Engineer: The target is a LysR family transcriptional regulator from Bordetella hinzii, possibly one domain of it: MNRNLSLRHFRAFVAVAKTGSFTVAAKDLFLTQSALTATIQQFEEEIGFKLFDRSTRRVNLTAEAERFEAQAEHILRQFGLAPLLRTDQMA

The starting binder is a nanobody: QVQLQESGGGLVQAGGSLRLSCAASGSTSSIAVTGWYRQAPGKEREQVAGILSDGSTTYADSVKGRFTISRDNDTVYLQMNSLKPEDTAVYYCAAFALDRERPDTVYLYWGQGTQVTVSS

Predicted starting complex, target first:
């Protein structure tokens, strides 16, 4: 049984996907940018595909990540969590 | 916990069909998402299809209209029609499972993989 995943991995992914910015997502999650990057890298290692293309300065979802976003949101909702960035979130 | 067992792979001519099965056993009521993934030699792993516990489905653009994911009880299927040589890969079943007694934890389980080879 692998215990390297938690809801924070899914929250981190969704936050970056919604904001398009590691800096903004890190602030929203009360993390350093390096901690957020490490969390995303660990998530990518566990699921076996990349979530973001970092070959440019712009943060882009990979095609795999675009399809995965709905699954990640579904998982978060199963624990009674609203989408984390719906309203009232400070950037 | 959850164990996943794939079956149904094999060698098939282009234009043919295969049906993959992913049988889940153990604490299967905790599964929130099941997906089929594939990895060809020298390429990154990609998700080709997913099915959520509410029944909704997702597909990669490269397989839409040709592949169908479905679920019957604890078995998830991938019907693959109109197969092409570029569909050649090892196909993996994976499941994300929840533990409501430990709400911060999400488990990821992988099957062993089944080879699909499409010859021209």

How does it sit?

Analyst: Numbering runs sequentially along each chain, without an antibody scheme. CDR1 and CDR2 lie against the target's helical residues Gln71, His74 and Ile75. CDR3 covers a hydrophobic patch including target Leu5, Phe10 and Phe79, while the framework reaches target Phe49. All structures and binding outcomes here are computed rather than measured.

Engineer: What does p.Pro103Ile do in CDR3?

Analyst: Predicted binding is essentially unchanged. Proline only grazes target Leu7 and Phe79, whereas isoleucine rests against Phe79. That hydrophobic contact brings no evident benefit, so the starting design stays.

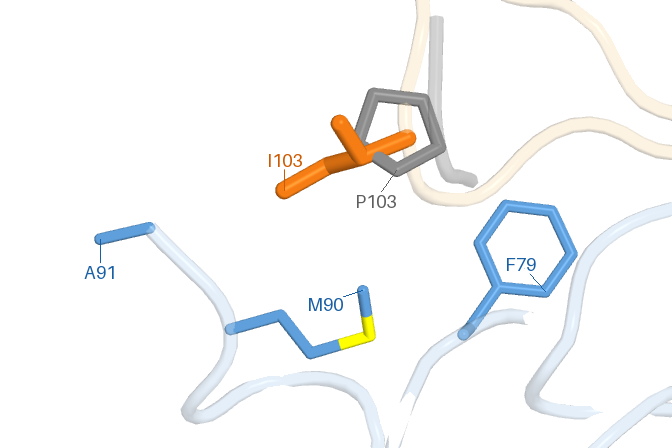
The swap p.Pro103Ile, with the old side chain gray, the new one orange, and target Phe79, Met90 and Ala91 blue. Only one of the repeated predictions is pictured each time, with dashes for its possible hydrogen bonds; the description keeps to bonds found in a majority of the models.

Engineer: And p.Tyr59Trp in CDR2?

Analyst: The predicted effect is neutral. Either ring merely brushes target Arg67, so the larger one appears to add nothing and is not kept.

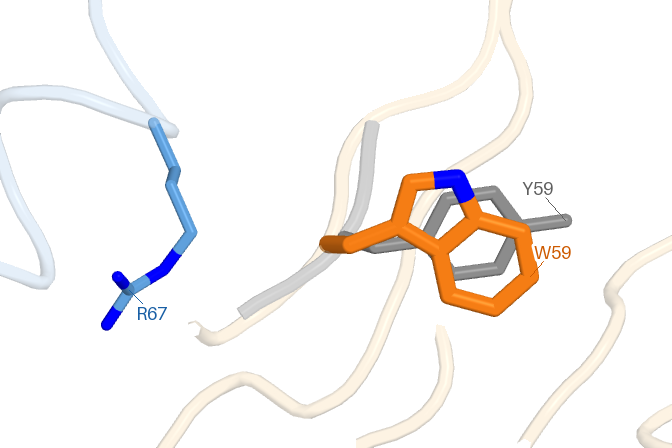
The swap p.Tyr59Trp beside target Arg67.

Engineer: What about p.Tyr59Phe with p.Pro103Gln?

Analyst: That is a predicted gain, and this mutant becomes the best design so far. Binder Gln103 lies against target Phe79, while binder Phe59 still only skims target Arg67, and binder Leu108 loses its packing with target Leu5. Isoleucine also reached Phe79 without helping, so that contact is an incomplete explanation, and neither swap earns sole credit.

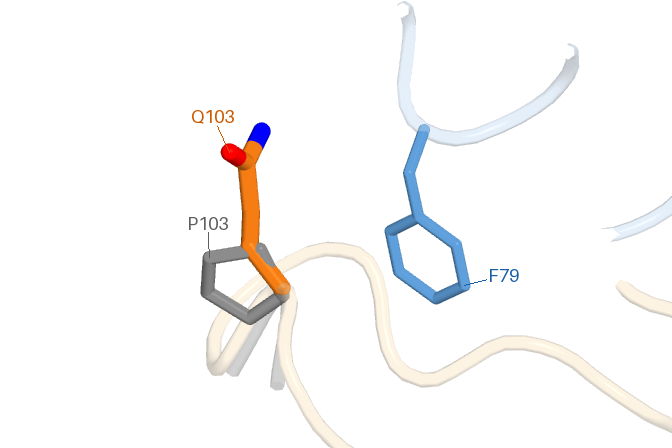
The swap p.Pro103Gln beside target Phe79.

Engineer: Building on that, how does p.Arg100Tyr fare in CDR3?

Analyst: Computed binding holds level, and the swap is left out. Arginine hardly reaches target Gln78, and tyrosine only grazes Gln78 and Phe79, suggesting a peripheral position.

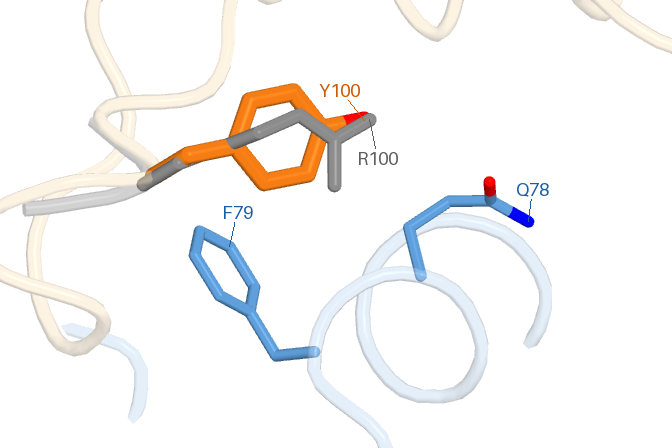
The swap p.Arg100Tyr near target Gln78 and Phe79.

Engineer: What happens with p.Ser53Ala in CDR2 and p.Asp99Tyr in CDR3?

Analyst: There is a large predicted loss, with no reliable placement of the binder. Alanine lacks the hydroxyl that probably lets binder Ser53 hydrogen-bond to target His74. Tyrosine also adds bulk where binder Asp99 just brushed target Phe79, so either swap could be responsible.

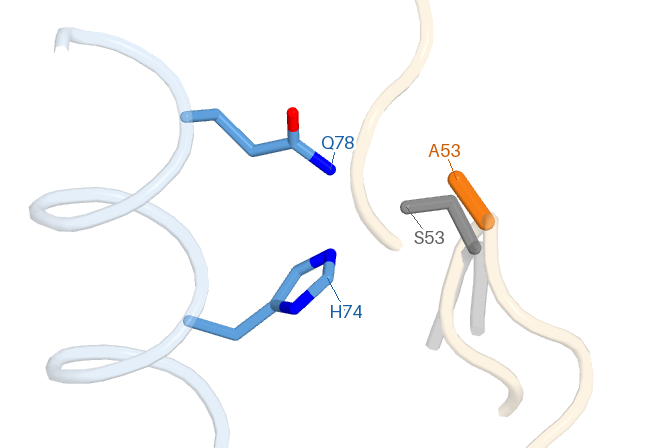
The swap p.Ser53Ala with target His74 and Gln78.

Engineer: And p.Val33Ala in CDR1 with p.Asp104Tyr in CDR3?

Analyst: Computed binding goes down sharply, and the pose becomes uncertain. Binder Val33 sat against target Gln71 and Ile75, a space alanine may underfill. Binder Asp104 shared a backbone hydrogen bond with target Leu7. Tyrosine can form that bond too, but its ring might disturb the loop.

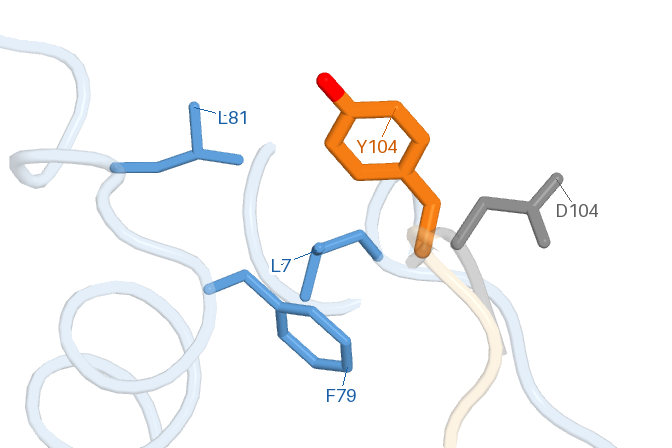
The swap p.Asp104Tyr with target Leu7, Phe79 and Leu81.

Engineer: How about p.Gly50Leu and p.Phe59His in CDR2, plus p.Leu98Phe in CDR3?

Analyst: The predicted effect is strongly negative, leaving no dependable pose. Binder Gly50 and Phe59 lightly touched target Gln71 and Arg67 respectively, and binder Leu98 nestled against target Gln78 and Phe79. Crowding at position 50 or 98 is plausible, but the swaps cannot be separated.

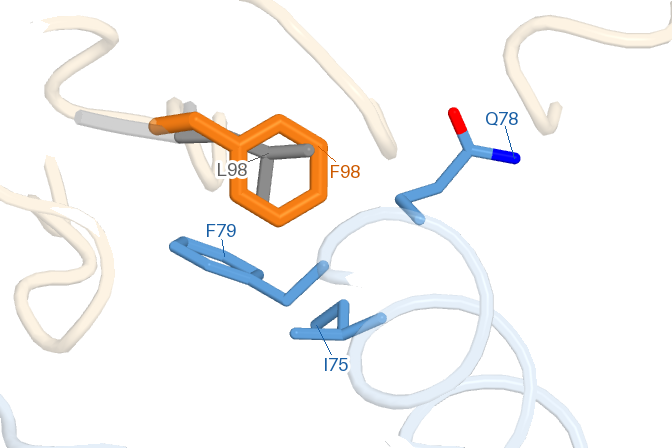
The swap p.Leu98Phe with target Ile75, Gln78 and Phe79.

Engineer: What of p.Ala32Thr, p.Ser53Glu and p.Asp104Met, one in each CDR?

Analyst: Together they are predicted to impair binding severely, and the new contacts cannot be read. Previously, binder Ser53 and the backbone of binder Ala32 hydrogen-bonded to target His74, while binder Asp104 paired with the backbone of target Leu7. Branched threonine and long, charged glutamate may fit poorly around the histidine, though methionine could contribute.

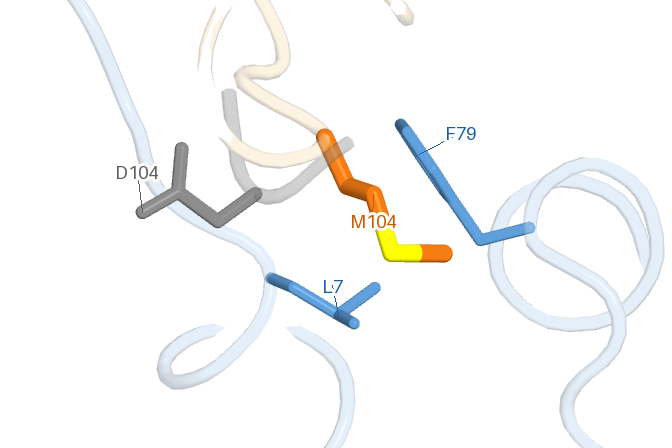
The swap p.Asp104Met near target Leu7 and Phe79.

Engineer: What does p.Leu52Phe do alone in CDR2?

Analyst: It causes a large predicted loss. Leucine leaned on target His74, but with phenylalanine the binder finds no convincing position. Both are hydrophobic, so the ring's size or rigid shape is the likely problem.

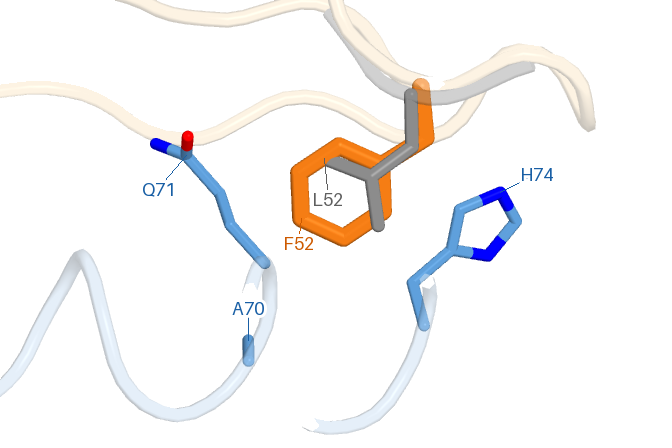
The swap p.Leu52Phe with target Ala70, Gln71 and His74.

Engineer: And p.Ala32Leu in CDR1?

Analyst: Computed binding falls steeply. Leucine reaches target Ile75 and Gln78, but the backbone hydrogen bond to target His74 disappears, and binder Leu98 loses its packing against target Gln78. The bigger side chain seems to gain contacts by displacing more useful ones.

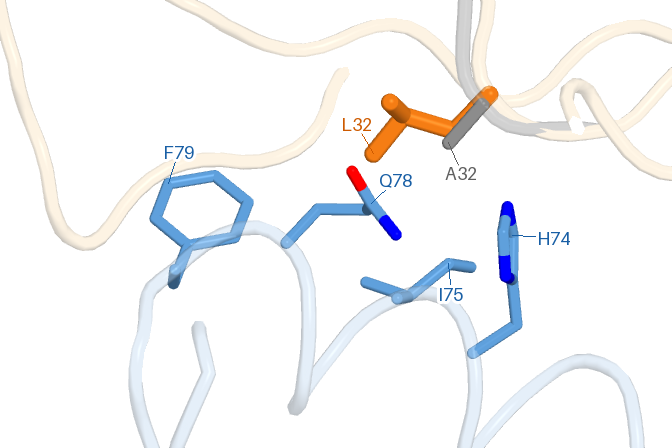
The swap p.Ala32Leu with target His74, Ile75, Gln78 and Phe79.

Engineer: How does p.Phe96Asp fare in CDR3?

Analyst: Its predicted effect is heavily negative. The ring sat among target Leu5, Phe10, Ile47, Phe68 and Ile75. Aspartate retains only Ile75 and hydrogen-bonds to target Gln78. The pose shifts, breaking hydrogen bonds from binder Thr58 and Val106 to target Gln71 and Leu5 respectively, and separating binder Tyr107 from target Asn4. A small, charged group probably cannot satisfy this oily pocket.

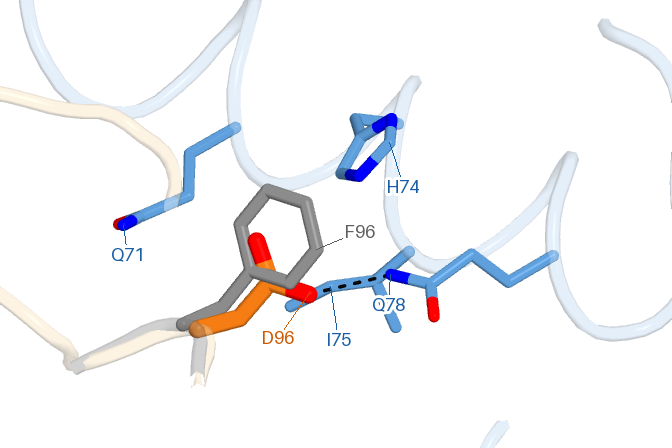
The swap p.Phe96Asp, with the old binder laid onto the new pose, near target Gln71, His74, Ile75 and Gln78.

Engineer: What about p.Thr58Ile in CDR2?

Analyst: It is predicted to improve binding and joins the best design so far. Threonine hydrogen-bonded to target Gln71, whereas isoleucine packs against both Arg67 and Gln71. Those polar residues have carbon-rich stems, and covering them may be worth more than a hydrogen bond that water can replace.

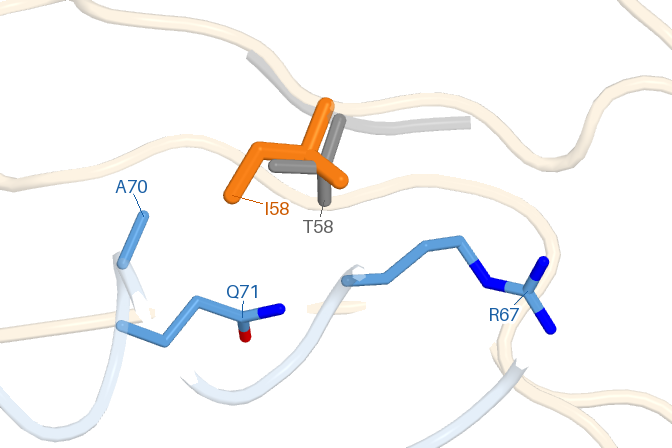
The swap p.Thr58Ile with target Arg67, Ala70 and Gln71.

Engineer: And p.Asp54Ser and p.Ile58Thr in CDR2, with p.Gln103Glu in CDR3?

Analyst: That mutant shows a large predicted loss. Binder Thr58 regains its hydrogen bond to target Gln71, but undoing a favorable swap probably costs something. Binder Ser54 scarcely meets target His74, where aspartate packed, and binder Glu103 lets go of target Phe79. Elsewhere, binder Phe96 gains contact with target Ile47, while binder Trp110 loses a backbone hydrogen bond to target Asn2.

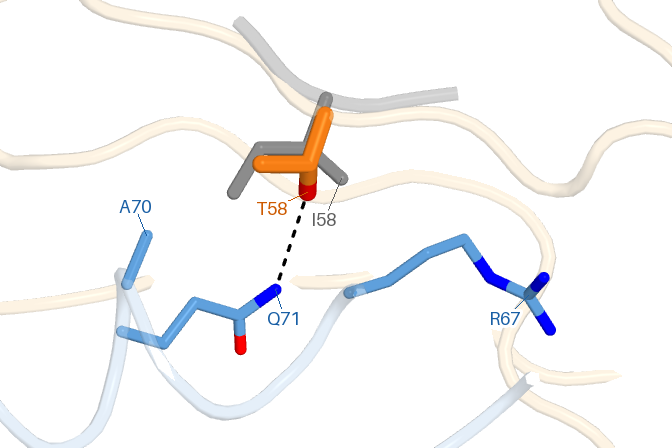
The swap p.Ile58Thr with target Arg67, Ala70 and Gln71.

Engineer: What do p.Phe96Tyr and p.Thr105Leu do in CDR3?

Analyst: Computed binding goes down. Tyrosine keeps the packing against target Leu5, Phe10, Phe68 and Ile75, and binder position 105 still just skims target Leu5 and Phe79. The contacts do not explain the loss, although burying a hydroxyl could be costly.

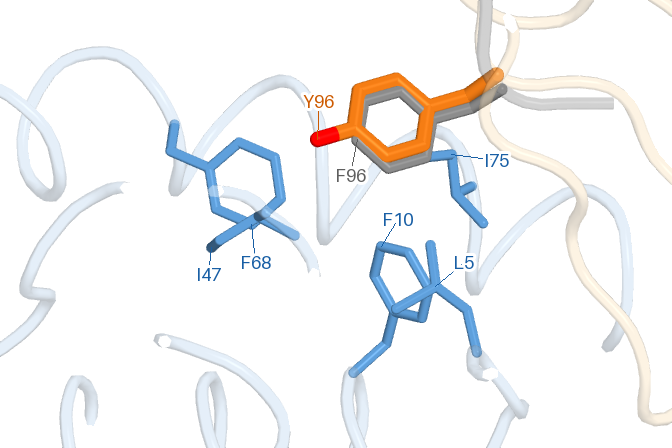
The swap p.Phe96Tyr among target Leu5, Phe10, Ile47, Phe68 and Ile75.

Engineer: How about p.Tyr107Trp in the same loop?

Analyst: The predicted effect is negative. Tyrosine lay against target Asn4, and tryptophan adds Arg3. However, binder Gln103 loses its packing with target Phe79, and binder Trp110 its backbone hydrogen bond to target Asn2. Accommodating the larger ring may unsettle the loop on either side.

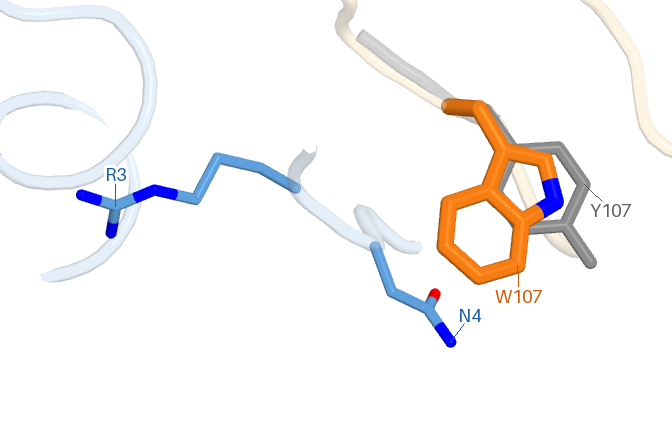
The swap p.Tyr107Trp beside target Arg3 and Asn4.

Engineer: And p.Leu98Ile, p.Gln103Pro and p.Tyr107Asn, all in CDR3?

Analyst: Computed binding goes up, making this the best design so far. Binder Ile98 keeps leucine's contacts with target Gln78 and Phe79, the restored proline gives up Phe79, and binder Asn107 only brushes target Arg3 and Asn4. The new packing is nearby: binder Asp104, Val106 and Leu108 settle against target Leu7, Ile75 and Leu5 respectively. The loop may seat better overall, though no individual swap can be credited.

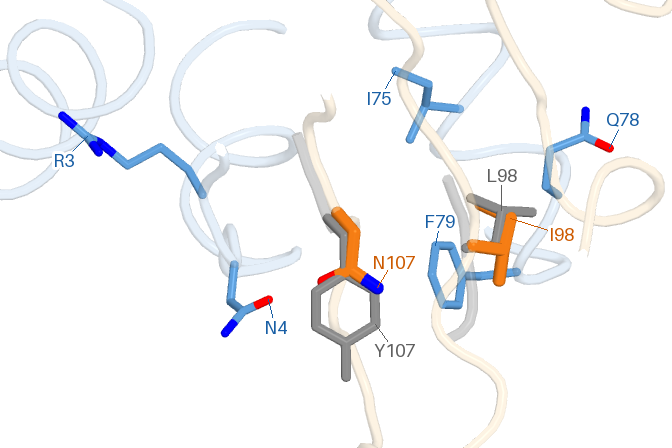
The swaps p.Leu98Ile and p.Tyr107Asn with target Arg3, Asn4, Ile75, Gln78 and Phe79.

Engineer: What about p.Val33Thr, p.Asp54His and p.Val106Trp, across the CDRs?

Analyst: They bring a large predicted loss, with no trustworthy pose. Binder Val33 contacted target Gln71 and Ile75, and binder Asp54 met target His74. Binder Val106 paired with the backbone of target Leu5 while fitting among Phe10, Ile75 and Phe79. Tryptophan may overfill that space, but the other swaps could also matter.

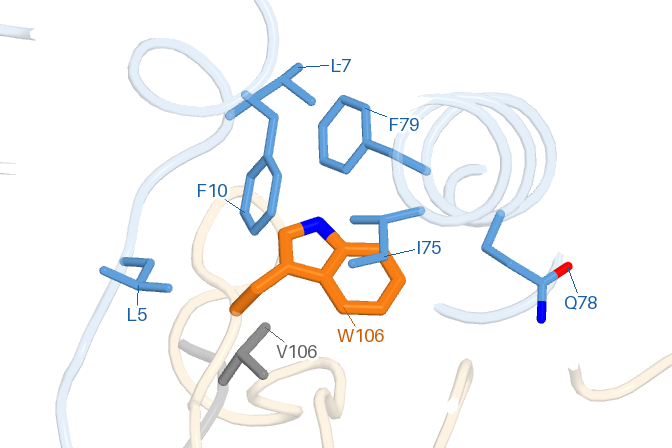
The swap p.Val106Trp among target Leu5, Leu7, Phe10, Ile75, Gln78 and Phe79.

Engineer: And p.Val106Ile with p.Leu108Ile in CDR3?

Analyst: The pair is predicted to impair binding greatly. Both positions keep their packing and their backbone hydrogen bonds, to target Leu5 and Arg3 respectively. Binder Ile108 adds target Ile47, and binder Arg102 gains a hydrogen bond to target Asn4. Yet binder Trp110 loses its packing with target Met1 and its backbone bond to Asn2. That may loosen the target's N-terminus, though it hardly explains so large a drop.

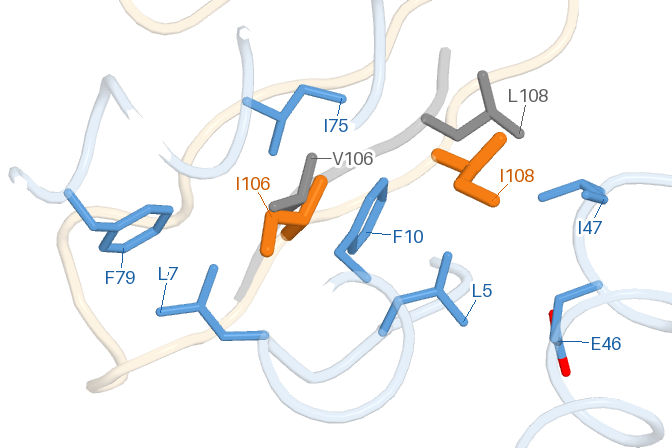
The swaps p.Val106Ile and p.Leu108Ile with target residues including Leu5, Phe10, Ile47, Ile75 and Phe79.

Engineer: Which design is best overall?

Analyst: The one carrying p.Thr58Ile, p.Tyr59Phe, p.Leu98Ile and p.Tyr107Asn, with a confidently modelled interface and a large predicted gain over the start: QVQLQESGGGLVQAGGSLRLSCAASGSTSSIAVTGWYRQAPGKEREQVAGILSDGSTIFADSVKGRFTISRDNDTVYLQMNSLKPEDTAVYYCAAFAIDRERPDTVNLYWGQGTQVTVSS

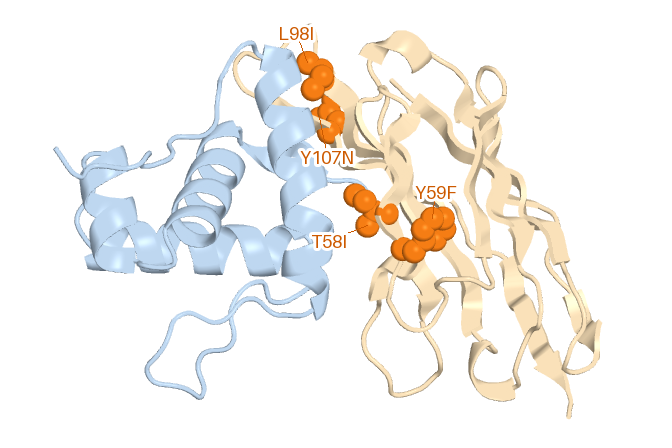
The whole final complex, with the target pale blue, the binder pale orange and side chains that differ from the start as orange spheres.

Engineer: What does this target want from a binder?

Analyst: The predictions favor a closely fitted hydrophobic CDR3: Phe96 in the pocket of target Leu5, Phe10, Phe68 and Ile75, supported by binder Ile98 and compact Val106. Binder Asp104, Val106 and Leu108 pair their backbones with the target's N-terminal segment, and framework Trp110 holds its tip. Along the helix, they favor nonpolar binder Ile58 against target Arg67 and Gln71, and binder Val33 against target Ile75. Target His74 suits the binder's small Ala32, aliphatic Leu52, hydrogen-bonding Ser53 and neighboring Asp54.

They argue against aspartate at binder position 96, extra bulk at 32, 52 or 107, and isoleucine at both 106 and 108. Added contact appears a poor trade when it disrupts the existing backbone hydrogen bonds.